# Substitutions in an antibody Fv modelled against fibroblast growth factor 1

A histidine on a β-strand, within reach of both antibody chains, marks the site examined here on fibroblast growth factor 1 isoform X1 from Anabrus simplex. Nearby lie a tyrosine, an isoleucine and loops bearing acidic and basic side chains. All structures and binding effects described here come from prediction, not measurement.

Target sequence, possibly a single domain: MSTRSCVTVFVLLLSRLCIDRFEFTSGEWPQPVREGNPHFNRRLQLVSETGYYLTILPNGHVKGADEDSDPYTILDVLAAGVGKVKLRGVETGLYLAMDDRGILYGSDDHQDGSTVFIERPFAQYNTYESKEHRGWFVAIRKNGTAKPGPHTKLSQKSTKFLPVRGD

Starting Fv, heavy and light variable domains: VH: QVQLVQSGAEVKKPGASVKLSCKASGYTFTSHFIHWVRQAPGQSLEWLGWITPGTGYTQYSQKFQDRVTITRDTSARTSYMELSSLRSGDTAVYFCARRATPSPYWPLAYWGKGTLVTVSS VL: DIQMTQSPDSLAVSLGERATINCKSSQSLYYEGVDEDLLAWYQQKPGQPPKVLIYWASTRASGVPDRFSASGSGTDFTLTISSLQAADVAVYYCHQYLEDPLTFGQGTKVEIK

The predicted pose of the binder on its target:
Amino acid sequence: MSTRSCVTVFVLLLSRLCIDRFEFTSGEWPQPVREGNPHFNRRLQLVSETGYYLTILPNGHVKGADEDSDPYTILDVLAAGVGKVKLRGVETGLYLAMDDRGILYGSDDHQDGSTVFIERPFAQYNTYESKEHRGWFVAIRKNGTAKPGPHTKLSQKSTKFLPVRGD
Amino acid sequence: QVQLVQSGAEVKKPGASVKLSCKASGYTFTSHFIHWVRQAPGQSLEWLGWITPGTGYTQYSQKFQDRVTITRDTSARTSYMELSSLRSGDTAVYFCARRATPSPYWPLAYWGKGTLVTVSS
Amino acid sequence: DIQMTQSPDSLAVSLGERATINCKSSQSLYYEGVDEDLLAWYQQKPGQPPKVLIYWASTRASGVPDRFSASGSGTDFTLTISSLQAADVAVYYCHQYLEDPLTFGQGTKVEIK
């Protein structure tokens, strides 16, 4: 357990102990690189721990696909501030968004605040929390449907996504 | 308040083309798809397609995909629908519409007043 | 494509009486992702665009009088006007928005008997 408390507090900006030596400085997150050209190393698929590829369809529906060859599963991860991202479907140009009921949809408006998610590591997975609706997460159910934000918790398999290179 | 203001009535001959406009106001133009729907006299509504105003991506009804083109000008907050190779069966009122919210799980709720297109020799 | 079929094609109802319109879809309109049937009812008067009365099969839109109600799920849907008024003379359409192409029923014309 030697460095676990250091790692656990790793994301806390003002923690005392050894946490001040981990990722609390912006130096480990080069802002110009994320704003300049993040696409080269961030084109990917997101596979939920429930076994589905996060998918943004042309009509704005969001769901899980069970095939990795589906072109609507390929996403660009775009910087939206420190620890914040937007997820854009490469095929359609639509951005993942969450509405006031916590329902996921594909948005045509990249400047809409509903398209901003807080990306955090969780073991080998990432979680995506809505910036506008803190406590609500991107989630895909075991049956491949999107789960509304109010029903999501960080502990659930449905909120955990493994990034996989899409090309 | 949300408004979709459509261009005026058109009279065309068979074989011509028509380009209709739909100017949006009262909301962020890029936040909602613009749909085009027509209604022939005394008949039901028939969906033609939609456009994403931000990216310009389109989806067309298979019936019309060879003749319909939907475009937009984001600076003018206007969508256009062009129908080519007109025939008498294309006589209809042409509506633009958008959903109640940006989400696709809501119905078309805001409609323009429609533009009558008459195709006659 | 999802086909929408309404019955009857026209309906004459005495003022103050109940009007009932049925709609069938060729496949289920239920979408588990939002736990709703993606079916709407429109009212359309001459020279006007359609107006939403009901969405999600049974939810009354804001400002729609209580005499309008709707029920059904899956493939079978019903619109009811509990006490017909003169202002309700119109054509009524069911509409599915589950998938493209968006489709509409053929319409039901409601008249005063």

Numbering is sequential along each chain, and binder residues are labelled heavy or light. Each step modifies the incumbent, the best design so far, and is compared with it.

## Step 1: Heavy Gly54Arg and Pro102Leu

With heavy Gly54Arg and Pro102Leu installed, the Fv is predicted to be an inferior binder. Gly54, in CDR-H2, hydrogen-bonds through its backbone to target Asp108. Arginine keeps this bond and adds salt bridges to target Glu35 and Asp108, while leucine, in CDR-H3, rests against target Tyr105 as proline does. However, heavy Thr52 and Thr55 give up some of their contacts with Asp108. The arginine may unsettle its neighbours, but either substitution could be responsible, and neither is kept.

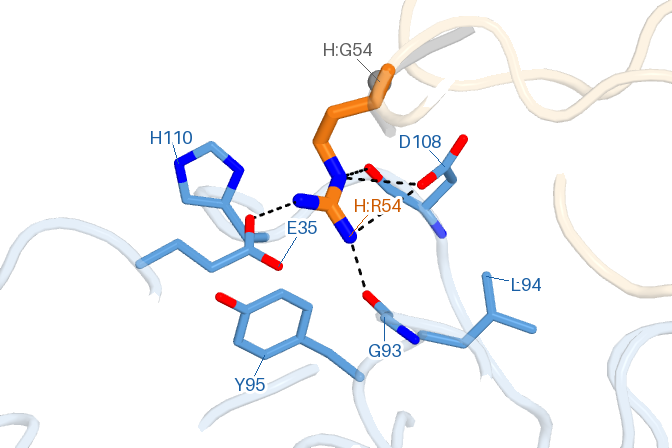
Heavy Gly54Arg near target Glu35, Asp108 and His110, with the old side chain gray, the new one orange and target residues blue. Throughout, dashed lines are the polar contacts of just the one model drawn; a bond that most other predictions lack is treated as absent in the text.

## Step 2: Heavy Ser31Arg and Thr55Asp

For the heavy Ser31Arg and Thr55Asp variant, predicted affinity falls sharply, and no reliable complex emerges. Ser31, in CDR-H1, only grazes target Asp109, whereas Thr55, in CDR-H2, hydrogen-bonds to target Asp108 through both backbone and side chain. Aspartate would replace a hydroxyl donor with a negative charge facing another. Repulsion is plausible, although the arginine may also contribute.

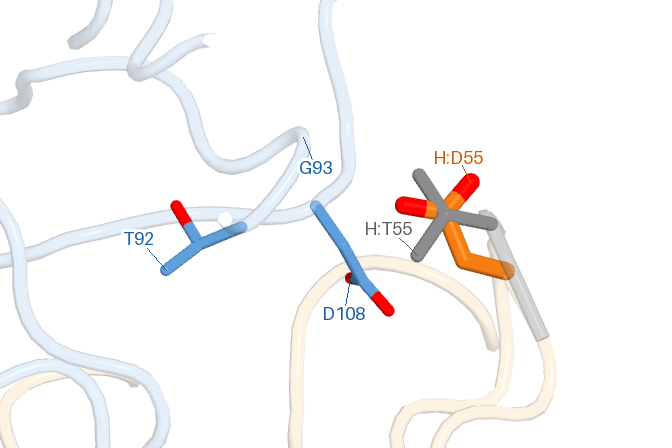
Heavy Thr55Asp near target Thr92, Gly93 and Asp108.

## Step 3: Heavy Phe33Ala and Gly54Asp

Introduced together, heavy Phe33Ala and Gly54Asp are a large setback for computed binding, leaving the docking uncertain. Phe33, in CDR-H1, lies against target Asn59 and Leu94, a surface that alanine is probably too short to cover. Aspartate at heavy 54 would meanwhile place a carboxylate beside target Asp108. The two effects cannot be separated.

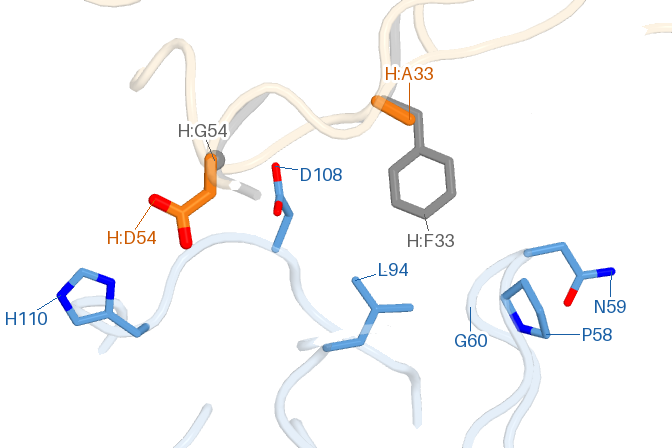
Heavy Phe33Ala and Gly54Asp laid onto the earlier design's pose, near target Asn59, Leu94 and Asp108.

## Step 4: Light Leu98Phe

For the binder carrying light Leu98Phe, the modelled association is on par with the incumbent's. Leucine and phenylalanine at this CDR-L3 position both make only glancing contact with target His61, so the larger ring apparently finds nothing more to bury. The starting design remains the incumbent.

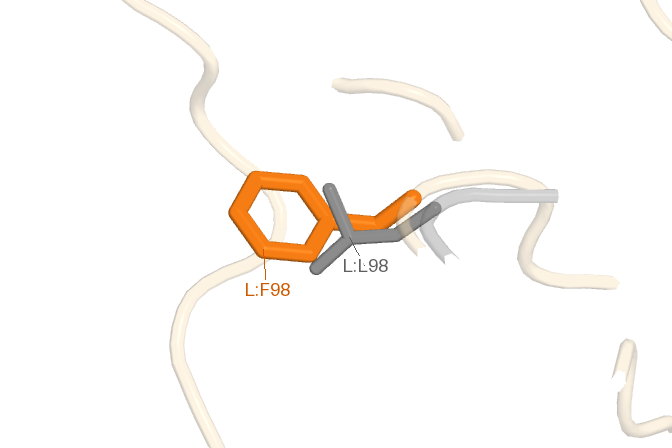
Light Leu98Phe, with no target residue close enough to be drawn.

## Step 5: Heavy Pro102Ile

The heavy Pro102Ile variant is expected to bind far less avidly than the incumbent, and it cannot be placed convincingly on the target. Proline here meets target Tyr105 and restrains the CDR-H3 backbone. Since leucine preserves that contact in step 1, losing the ring is an incomplete explanation; isoleucine's branch next to the backbone may be particularly hard to accommodate.

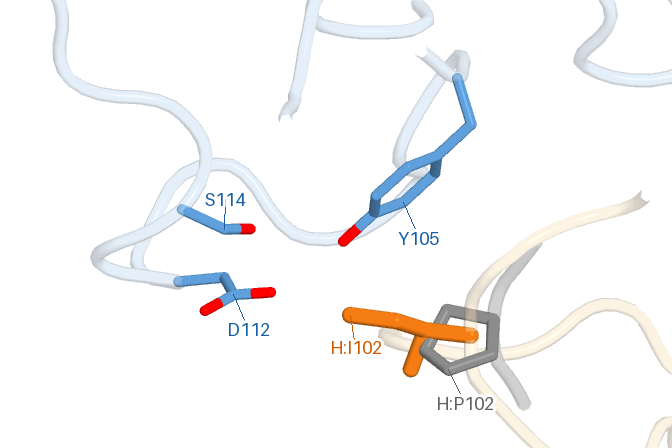
Heavy Pro102Ile near target Tyr105, Asp112 and Ser114.

## Step 6: Heavy Pro104Gln

Given heavy Pro104Gln, predicted binding drops steeply, with no dependable bound arrangement. This CDR-H3 proline nestles against target Gly60, His61 and Tyr105. A long, flexible, polar glutamine probably reproduces neither its compact fit nor its restraint on the loop.

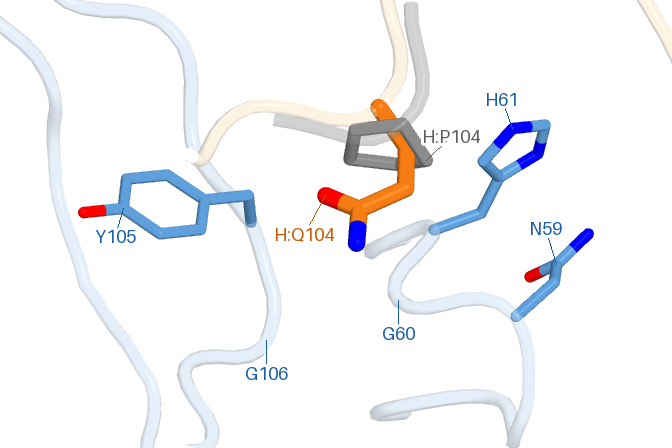
Heavy Pro104Gln near target Gly60, His61 and Tyr105.

## Step 7: Light Gly33Leu

With light Gly33Leu installed, the Fv is a superior binder in the model. Glycine at this CDR-L1 position merely skirts the target loop running from Arg141 to Pro148. Leucine settles against target Ile103, Ala146, Lys147 and Pro148, probably covering nonpolar surface that glycine leaves open.

Other contacts form alongside it: light Glu32 makes a salt bridge with target Arg141, light Tyr31 meets target His61, and heavy Tyr105 hydrogen-bonds to the backbone of target Leu104. This variant becomes the incumbent.

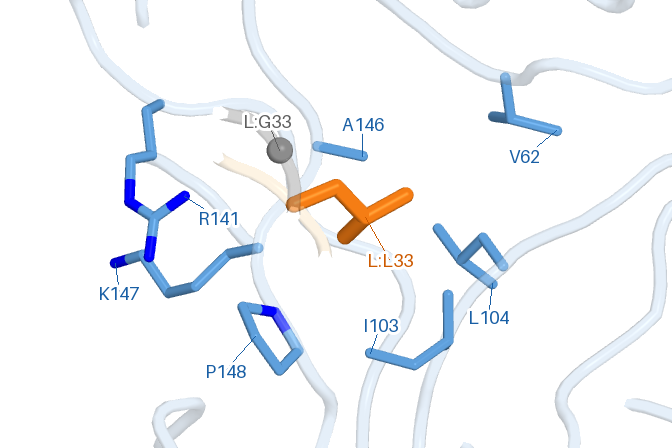
Light Gly33Leu near target Ile103, Ala146, Lys147 and Pro148.

## Step 8: Light Tyr31Trp and Glu32Tyr

For the light Tyr31Trp and Glu32Tyr variant, computed affinity falls far below the incumbent's, and the binding mode is unresolved. In CDR-L1, Tyr31 leans on target His61, while Glu32 pairs with target Arg141, hydrogen-bonds to Asn143 and touches Thr145. Tyrosine cannot supply the salt bridge, and the enlarged side chains may crowd the interface. Neither substitution can be singled out.

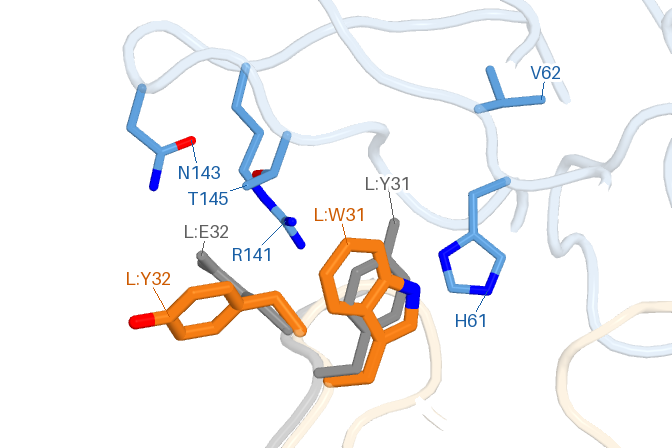
Light Tyr31Trp and Glu32Tyr near target His61, Arg141, Asn143 and Thr145.

## Step 9: Heavy Tyr57Arg

Introduced into CDR-H2, heavy Tyr57Arg is an improvement for predicted binding. Tyrosine lies against target Pro58 and Thr92. Arginine relinquishes Pro58, retains Thr92 and hydrogen-bonds to the backbone of target Glu91 and Thr92. A long, positively charged donor plausibly suits the carbonyls of this acidic loop. The substitution joins light Leu33 in the incumbent.

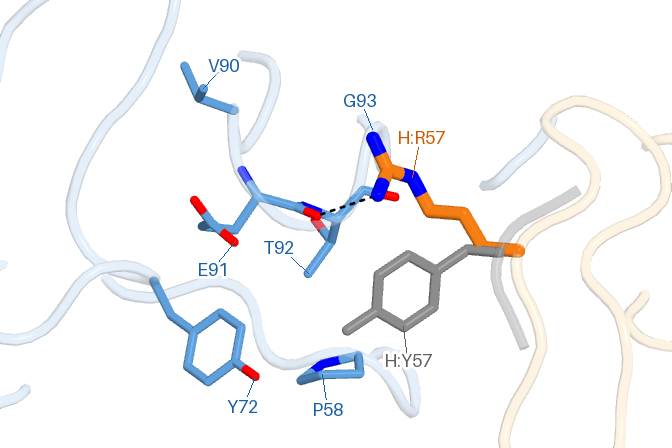
Heavy Tyr57Arg near target Pro58, Glu91 and Thr92.

## Step 10: Heavy Tyr105Trp and Trp106Asp

For the binder carrying heavy Tyr105Trp and Trp106Asp, both in CDR-H3, the modelled association is strongly disfavored relative to the incumbent. Heavy Tyr105 contacts target His61 and Ile103 and hydrogen-bonds to the backbone of Val62 and Leu104. Tryptophan, bulkier and lacking the hydroxyl, retains only Ile103. At heavy 106, both old and new residues merely brush target Arg101. Light Glu32 also loses target Asn143, and light Leu33 loses Lys147, suggesting a disturbance that spreads across the chains.

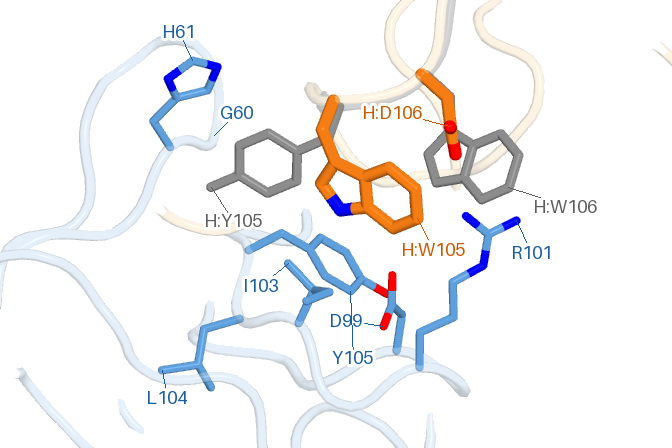
Heavy Tyr105Trp and Trp106Asp near target His61, Arg101, Ile103 and Leu104.

## Step 11: Heavy Pro104Thr

The heavy Pro104Thr variant is predicted to bind less avidly than the incumbent. Threonine stays against target Gly60 and His61 and adds a hydrogen bond to the histidine, but loses target Tyr105. Heavy Ser103 gains a bond to target Asp99, while heavy Tyr105 loses its bond to target Val62. The new polar contacts apparently do not compensate for proline's fit.

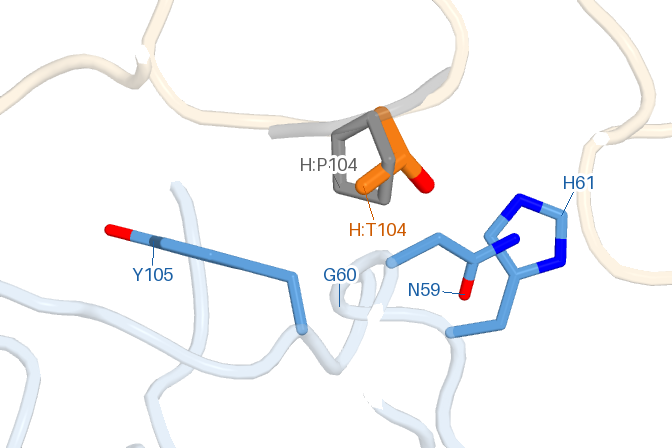
Heavy Pro104Thr near target Gly60, His61 and Tyr105.

## Step 12: Heavy Trp106Asp

Given heavy Trp106Asp alone, computed binding stays about level. Tryptophan makes marginal contact with target Asp99 and Arg101, whereas aspartate forms a salt bridge with Arg101. That gain may be offset as heavy Ser103 withdraws from target Tyr105 and heavy Tyr105 loses its bond to target Leu104. The incumbent stands, and the result points to Tyr105Trp, alone or in combination, as the liability in step 10.

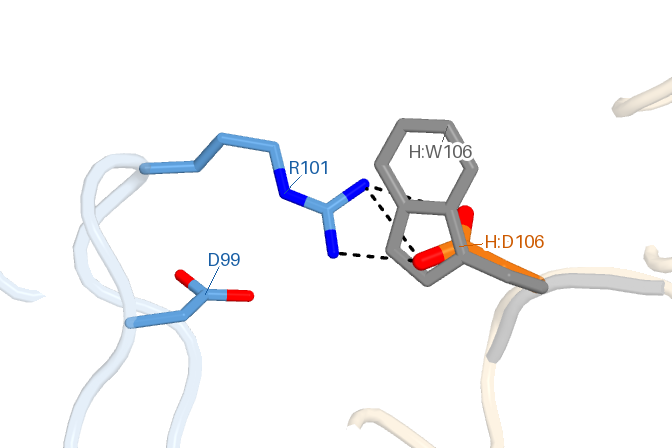
Heavy Trp106Asp near target Asp99 and Arg101.

## Step 13: Light Leu33Lys

With light Leu33Lys installed, the Fv is predicted to be a much inferior binder, with no credible docking. Lysine would bring a charge to the largely nonpolar patch that leucine covers, close to target Arg141 and Lys147. Since glycine supports a complex here, an unwelcome charge is a likelier explanation than lost packing alone.

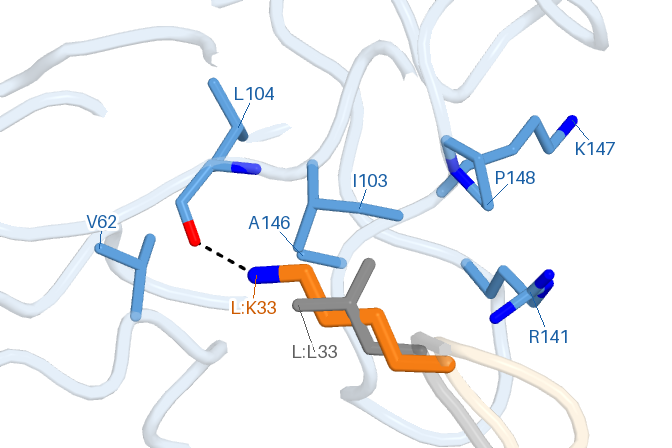
Light Leu33Lys near target Ile103, Arg141, Lys147 and Pro148.

## Step 14: Heavy Pro104Ile

For the heavy Pro104Ile variant, expected affinity falls markedly. Like threonine, isoleucine keeps target Gly60 and His61 but loses target Tyr105, and the bond from heavy Tyr105 to target Val62 disappears. Heavy Ser103 also trades target Tyr105 for Asp99. Polar and nonpolar replacements alike fare worse than proline, which suggests that its shape and backbone constraint matter more than hydrophobicity.

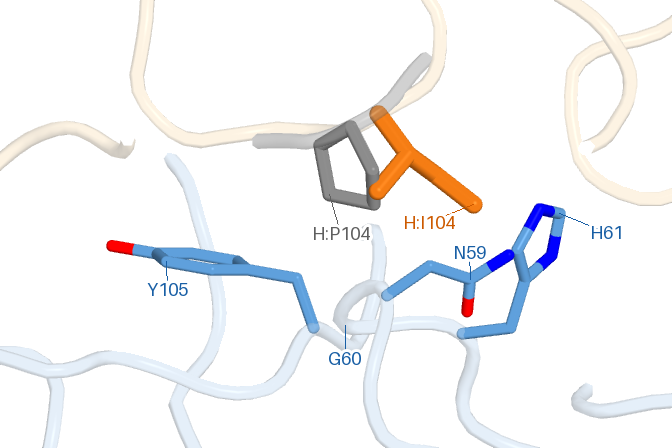
Heavy Pro104Ile near target Gly60, His61 and Tyr105.

## Step 15: Heavy Thr30Glu and light Tyr31Glu

Introduced together, heavy Thr30Glu and light Tyr31Glu are an improvement for modelled binding, and both are kept. In CDR-H1, threonine sits at the fringe of target Asp108 and Asp109, and glutamate comes to rest against Asp109. In CDR-L1, glutamate largely gives up tyrosine's contact with target His61. Heavy Tyr105 also loses its bond to target Leu104. These contacts do not explain the gain, and neither substitution can be credited individually.

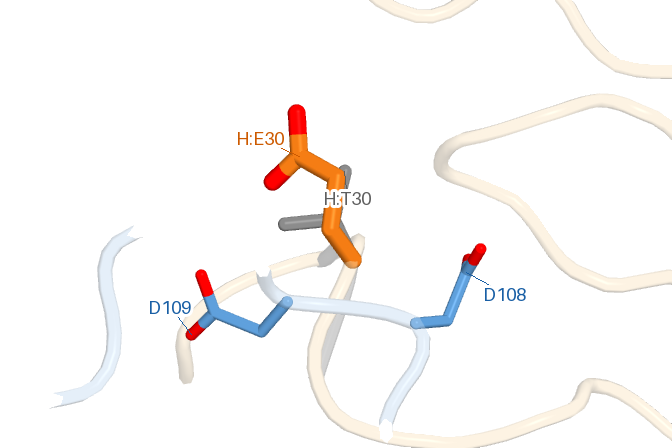
Heavy Thr30Glu near target Asp108 and Asp109.

## The resulting design

The best design carries heavy Thr30Glu and Tyr57Arg with light Tyr31Glu and Gly33Leu. It is predicted to bind far better than the starting Fv, through a confidently modelled interface.

Final sequence: VH: QVQLVQSGAEVKKPGASVKLSCKASGYTFESHFIHWVRQAPGQSLEWLGWITPGTGRTQYSQKFQDRVTITRDTSARTSYMELSSLRSGDTAVYFCARRATPSPYWPLAYWGKGTLVTVSS VL: DIQMTQSPDSLAVSLGERATINCKSSQSLYEELVDEDLLAWYQQKPGQPPKVLIYWASTRASGVPDRFSASGSGTDFTLTISSLQAADVAVYYCHQYLEDPLTFGQGTKVEIK

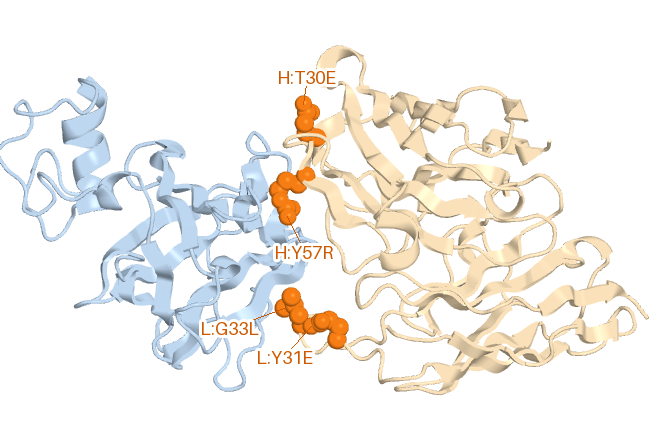
The whole final complex, with the target pale blue, the binder pale orange and side chains differing from the start as orange spheres.

## What the target asks of a binder

At the centre, the predictions favor prolines at heavy 102 and 104 against target Tyr105, and tyrosine at heavy 105 against target His61 and Ile103. In CDR-L1, they favor a nonpolar side chain, leucine, at light 33 over target Ile103 and Ala146 to Pro148. Heavy Arg57 is preferred to tyrosine beside target Thr92, although its hydrogen bonds are not evident in the final model.

Evidence from paired substitutions is less direct. It supports keeping the aromatic heavy Phe33 over target Leu94, the small heavy Gly54 and hydroxyl-bearing Thr55 at target Asp108, and the acidic light Glu32 near target Asn143. Glutamates at heavy 30 and light 31 are favored only as a pair, while light 98 and heavy 106 tolerate the replacements tried.

The predictions discourage replacing the CDR-H3 prolines, enlarging heavy Tyr105, placing lysine at light 33 and, more tentatively, putting aspartate at heavy 54 or 55. An added salt bridge or hydrogen bond offers little predicted benefit here when neighbouring contacts are lost with it.